The target is subunit A of the *Neisseria* excinuclease ABC, part of a DNA repair system. Its site spreads across several strands, their connecting loops and one side of a helix.

Target sequence: MGEGRKINNKGKNEAYMCSASAALNSKEAHEVLNPAIKVSYGSTGNQTLVSRQVANAVRKTPDETCQRAFLSAVKRFQSSAVKQNAKSVRLVSYFDKQTKGGSEYECHIGTWNSRVVLKGSLH

Starting design, an 88-residue minibinder: PRYTFERFQELQYELNGPNMDGDYGFDLPKELVEEAFDYEDRAVDAFIRLGLLKPSEINKPISLERFEELMAALENGLAAEFEAYINQ

Predicted complex (target, then binder):
């Protein structure tokens, strides 16, 4: 997994921009994600949903807790896709209601929780 | 009191995934997430006031050993003072 880069954050918690491709190509992703639902990261379609995910940070590195939260959000969108008979999902970072396309996701890390927010569309 | 040690303990052990993060893709209700983060912010300040956390330990994950030390300290006599601090 590539290391996230720390960014300035208006809040008190540390915020990181992390590689979506590193997370999606990780061993954890291969074990957890549904291979039948294609995941595209960087842009969405018109009708979107939002997933807010929290992961336990205790005994994890920053990379581990952020990736856990990110993949949980991806899995949430894949589950929605299955229920709606969609075949793919398109995702972007959406922390603080700010759409950030491109190849990174935003992760905020507290003492024992991390947070990732994604916006996505089903196709 | 508005914030209790019992509720803090519940949120840390049961709702934030003490043995795990739970199943992938589980969305928590927004109000529960907001409550958990409010407790976390208050707890960090209270632990600092009690001298159990250093400012250098916030804003990053703690080890399981440190987490267990903090919870044990509360259970071994500091719960009432902790509860008073989280309500300030």
């Amino acid at each position: 997994m590539g290391e996230g880069r720390k960014i300035n954050n208006k809040g008190k918690n540390e915020a990181y921009m992390c590689s979506a491709s590193a997370a999606l190509n990780s061993k954890e992703a291969h074990e957890v994600l549904n291979p039948a639902i294609k995941v595209s990261y960087g842009s969405t379609g018109n009708q979107t949903l939002v997933s807010r995910q929290v992961a336990n940070a205790v005994r994890k590195t920053p990379d581990e807790t952020c990736q856990r939260a990110f993949l949980s959000a991806v899995k949430r969108f894949q589950s929605s896709a299955v229920k709606q008979n969609a075949k793919s999902v398109r995702l972007v970072s959406y922390f603080d209601k700010q759409t950030k396309g491109g190849s990174e996701y935003e992760c905020h890390i507290g003492t024992w929780n991390s947070r990732v927010v994604l916006k996505g569309s089903l196709h | 009191p508005r914030y209790t040690f019992e509720r803090f303990q519940e949120l840390q052990y049961e709702l934030n995934g003490p043995n795990m993060d739970g199943d992938y893709g589980f969305d928590l209700p927004k109000e529960l997430v907001e409550e958990a983060f409010d407790y976390e912010d208050r707890a960090v300040d209270a632990f600092i006031r009690l001298g159990l956390l250093k400012p250098s330990e916030i804003n990053k994950p703690i080890s399981l050993e440190r987490f267990e030390e903090l919870m044990a300290a509360l259970e071994n006599g500091l719960a009432a003072e902790f509860e008073a601090y989280i309500n300030q």

All structures and binding effects described here come from computation rather than experiment.

In the starting model, binder helices 1 and 2 surround target W112, while one binder loop reaches target R68 and R76 and another lies near target E14. Each step alters the running best, initially the starting design, and is compared with it.

## Step 1: K60N

K60N leaves predicted affinity about the same and is not kept. The binder's loop lysine only grazes target I109, G110 and T111, and asparagine is similarly peripheral, which suggests that neither side chain contributes much.

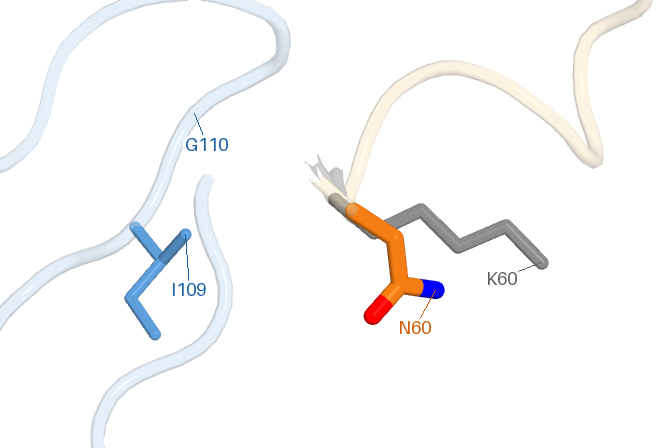
K60N near target I109 and G110, with the old side chain gray, the new one orange and target residues blue. Throughout, dashed lines are the polar contacts of just the one model drawn; the discussion ignores those that don't recur across predictions.

## Step 2: N16Q

N16Q is about equal by the score, so N16 stays. The longer amide in helix 1 rests against target N56, which asparagine only brushes, but the closer contact brings no evident benefit.

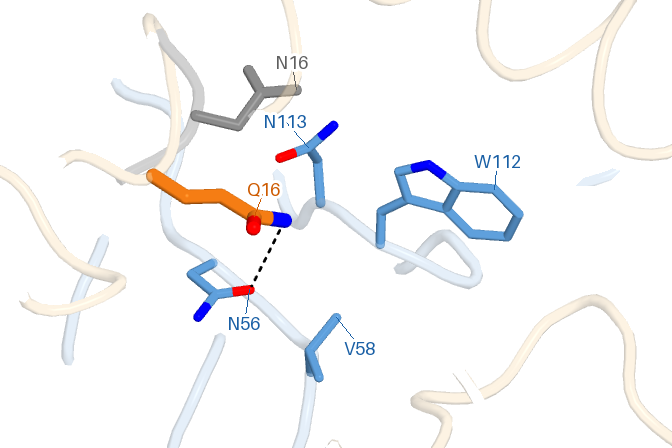
N16Q beside target N56, V58, W112 and N113.

## Step 3: Y24Q

Y24Q is expected to enhance affinity and becomes the running best. The loop tyrosine hydrogen-bonds to target E28 and R68 and lies against V32, L71, S72 and K75, whereas glutamine holds no lasting contact.

That loss cannot by itself explain the gain. The binder also repositions, bringing its M20 onto target V58 and its F26 onto target V32. Removing the ring may allow a better overall fit.

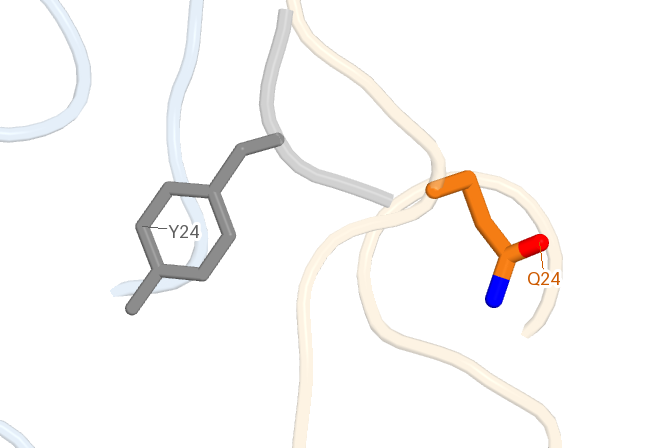
Y24Q, with the old binder laid onto the new pose and no target residue near enough to draw.

## Step 4: N59R

With N59R, predicted affinity increases, and the change is carried forward. Asparagine in this binder loop simply rests against target E14. Arginine adds a salt bridge to that glutamate, reaches target I109 and hydrogen-bonds to the backbone of target K12 as the pose shifts. Its length and charged tip appear to suit this mixed acidic and nonpolar patch.

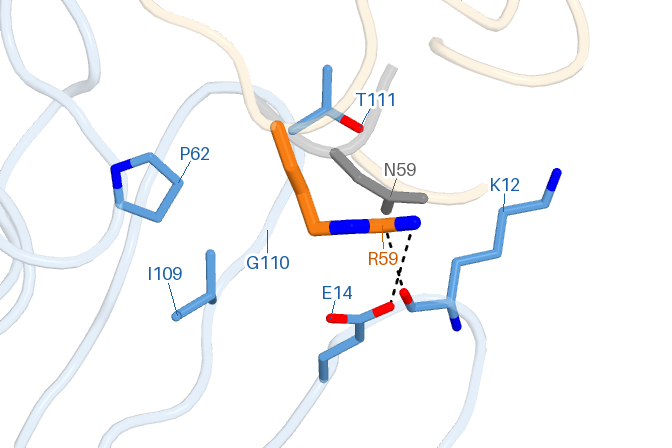
N59R near target K12, E14 and I109, with the old binder laid onto the new pose.

## Step 5: G25D/V44A

The G25D/V44A variant is expected to be a stronger binder and becomes the running best. Where the loop glycine scarcely meets the target, aspartate forms a salt bridge with target R76. In helix 2, the smaller alanine preserves valine's contacts with target T111 and W112. The new charge pair is a plausible contributor, but neither change is tested alone.

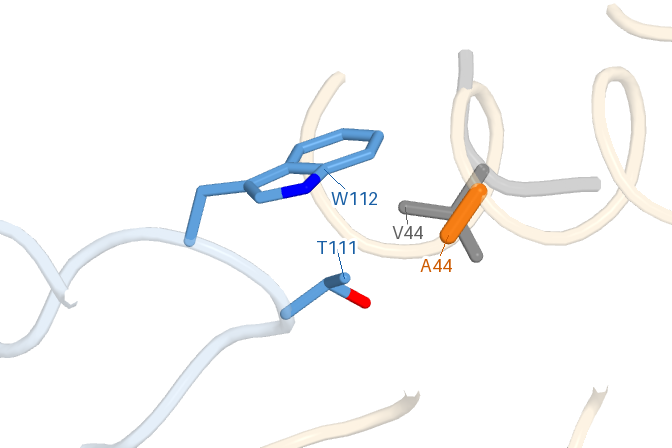
V44A against target T111 and W112.

## Step 6: F26H/A43W

F26H/A43W is inferior by the score and is dropped. Binder residue 26 keeps its backbone hydrogen bond to target Q53. Tryptophan at 43 contacts target W112 as alanine does, but binder F8 and F47 lose their hold on that ring. The added bulk may crowd them out, although histidine could share the blame.

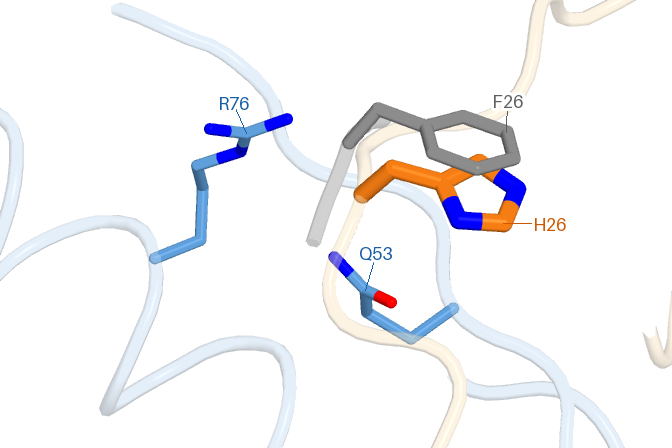
F26H near target Q53 and R76.

## Step 7: N16H/L53N

N16H/L53N is expected to reduce affinity sharply and is discarded. In the running best, binder N16 hydrogen-bonds to target N56 and N113, while binder L53 sits at the fringe of target W112. The variant cannot be placed reliably, so its contacts are unknown. Losing either the amide's bonds or the leucine's nonpolar bulk could be responsible.

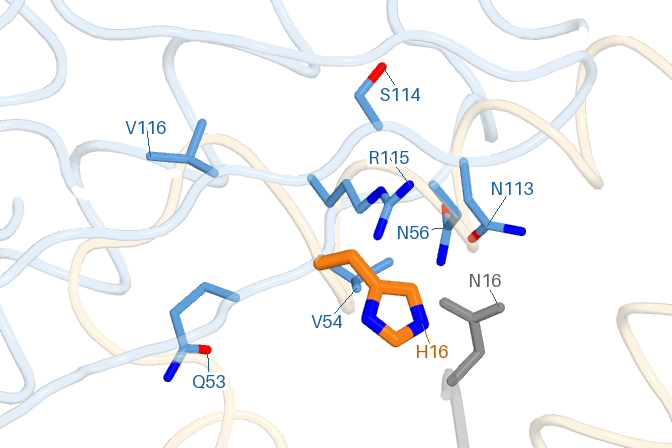
N16H near target V54, N56 and N113, with the variant laid onto the earlier design's pose.

## Step 8: F26Y/R59M

Predicted affinity decreases with F26Y/R59M, and neither change is kept. Tyrosine preserves the binder's backbone bond to target Q53. Methionine still lies against target E14 and I109, but lacks arginine's charge and its hydrogen bond, now to the I109 backbone. Those losses may matter, though the two changes cannot be separated.

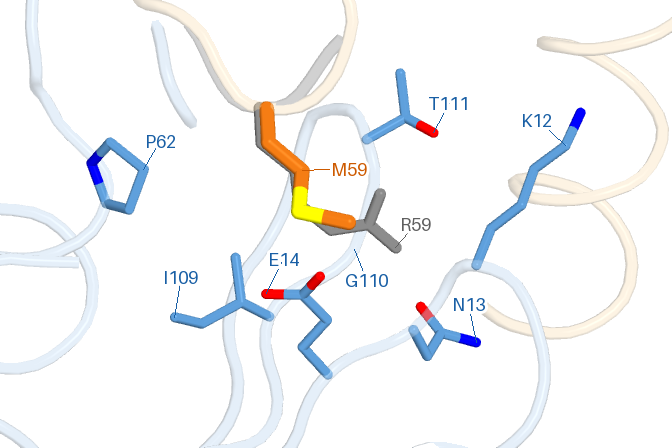
R59M near target K12, E14 and I109.

## Step 9: L70M

L70M is expected to be a much weaker binder, so leucine stays. Methionine in helix 3 presses against target W112, which leucine only skims. The binder moves, losing contacts with target Q53, V54 and N56. A closer approach to the tryptophan apparently comes at the expense of the fit along that strand.

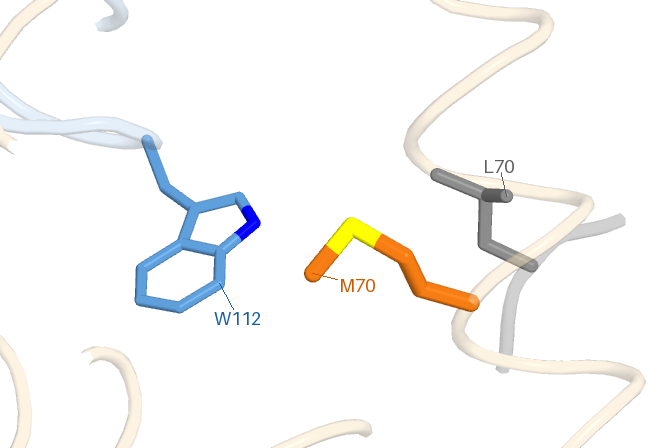
L70M beside target W112.

## Step 10: D27E/F37W

D27E/F37W makes little difference to predicted affinity and is not adopted. Glutamate keeps a hydrogen bond to target S51 and gains one to the R52 backbone, but gives up aspartate's links to target Q53 and R76. Tryptophan in helix 2 retains target R115 while trading V54, N113 and S114 for N13 and H108 to G110. Gains and losses may cancel.

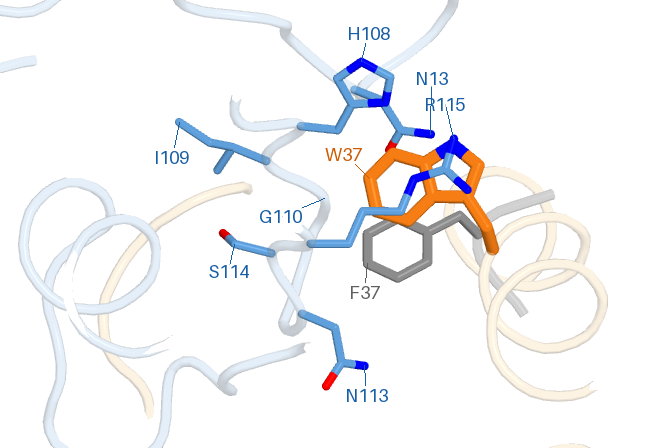
F37W among target N13, H108, I109, G110 and R115.

## Step 11: E40Q

By the score, E40Q is level with the running best, which stands. Like glutamate, glutamine in helix 2 hydrogen-bonds to target N113 and the backbone of W112. Hydrogen bonding therefore seems more relevant here than negative charge.

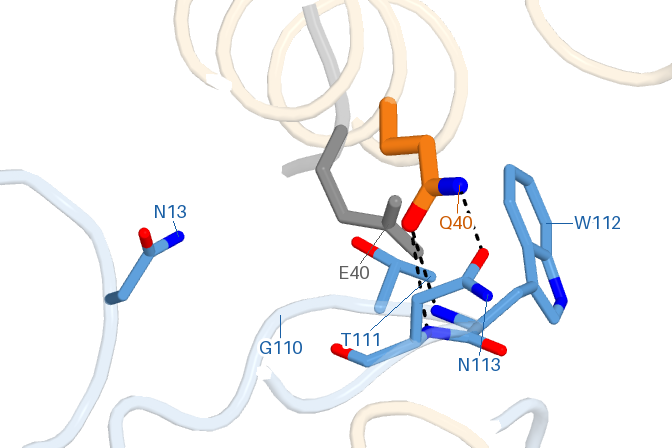
E40Q beside target T111, W112 and N113.

## Step 12: F67Y

F67Y is expected to bind about as well and is set aside. Both rings, projecting from helix 3, lean on target W112, and the added hydroxyl finds no hydrogen-bond partner on the target.

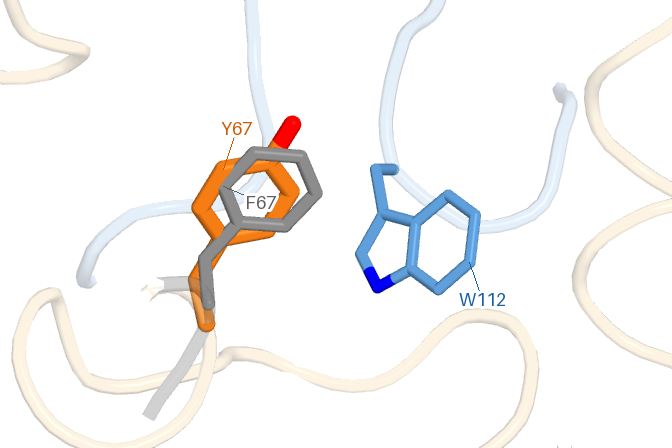
F67Y next to target W112.

## Step 13: R59N

R59N, which restores the starting residue, is far inferior by the score and is rejected. Asparagine hydrogen-bonds to the target backbone from K12 to E14 but loses I109. The pose shifts, and binder contacts with target Q53, V54 and N56 disappear. The shorter side chain may make its bonds only in a less favorable orientation of the binder.

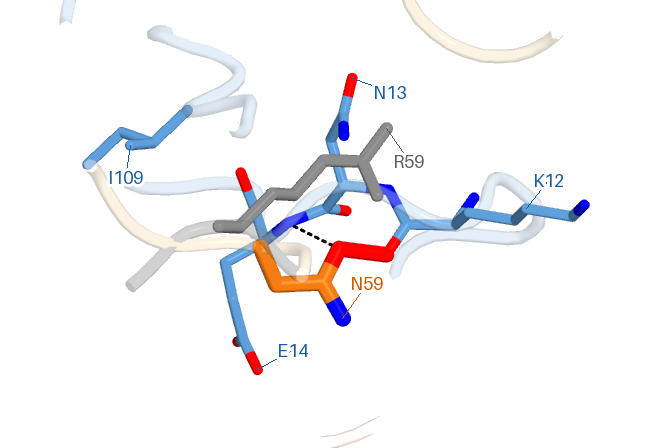
R59N near target K12, N13, E14 and I109, with the old binder laid onto the new pose.

## Step 14: R59K

Predicted affinity decreases steeply with R59K, so arginine remains. Lysine keeps the positive charge and touches target E14, but loses both the packing and the backbone bond at target I109, and the binder shifts. Charge alone appears insufficient. Taken with asparagine and methionine, this points to arginine's combination of reach and hydrogen bonding.

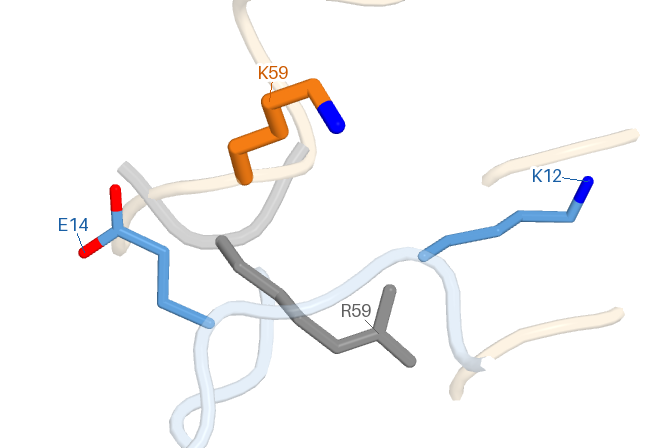
R59K near target K12 and E14, with the old binder laid onto the new pose.

## Step 15: D23Q

D23Q is expected to reduce affinity and is not retained. Both loop residues make only glancing contact with target R68, so direct contacts do not explain the result. Elsewhere, binder F26 and D41 lose hydrogen bonds to target Q53 and N13, respectively. Removing a negative charge near an arginine may also weaken longer-range attraction.

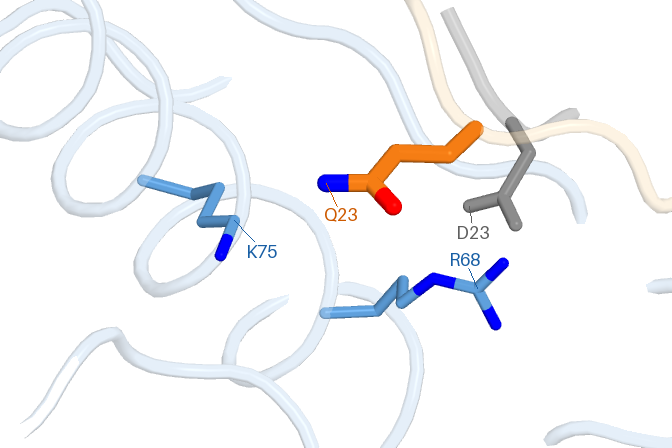
D23Q near target R68 and K75.

## Step 16: I62V

With I62V, predicted affinity is essentially unchanged, and isoleucine stays. Both loop residues pair their backbone with that of target A57 and R59 and nestle against target A57, V58 and W112. Isoleucine's extra carbon seems dispensable.

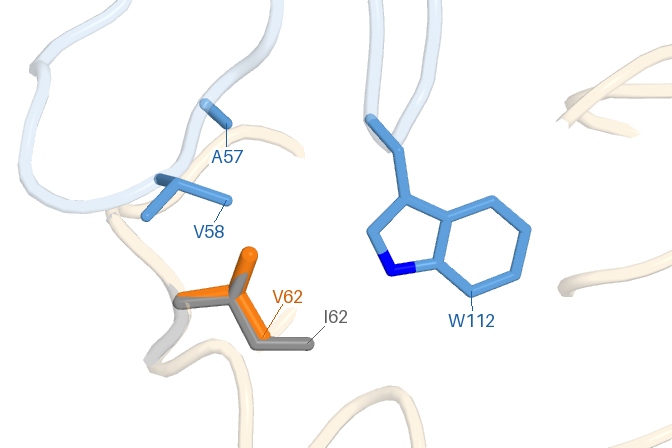
I62V against target A57, V58 and W112.

## The resulting design

The overall best carries Y24Q/G25D/V44A/N59R. It is expected to be a much stronger binder than the starting design, and its interface is modelled with confidence.

Final sequence: PRYTFERFQELQYELNGPNMDGDQDFDLPKELVEEAFDYEDRAADAFIRLGLLKPSEIRKPISLERFEELMAALENGLAAEFEAYINQ

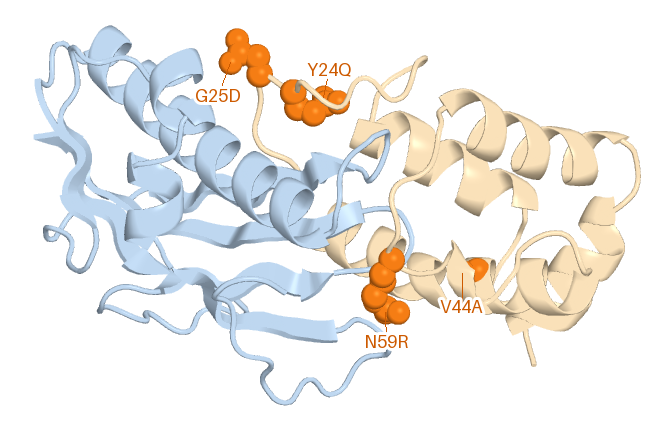
The whole final complex, with the target pale blue, the binder pale orange and side chains that differ from the start as orange spheres.

The predictions favor a nonpolar cradle for target W112, built from binder F8, F47, I62 and F67 with small residues at 43 and 44. Valine at 62 and tyrosine at 67 are tolerated. Nearby, binder L15, L28, V33 and F37 cover target V54, while hydrogen-bonding side chains at binder 16 and 40 engage target N56 and T111 to N113. At the edges, the favored design has arginine at binder 59 spanning target E14 and I109, aspartates at 25 and 27 facing target R76, and glutamine rather than tyrosine at 24.

The predictions argue against replacing binder R59, even with lysine, against glutamine for binder D23, and against methionine at 70. The pairs F26H/A43W and N16H/L53N are also disfavored. Above all, they caution against gaining a local contact at the cost of the binder's fit along target Q53 to N56.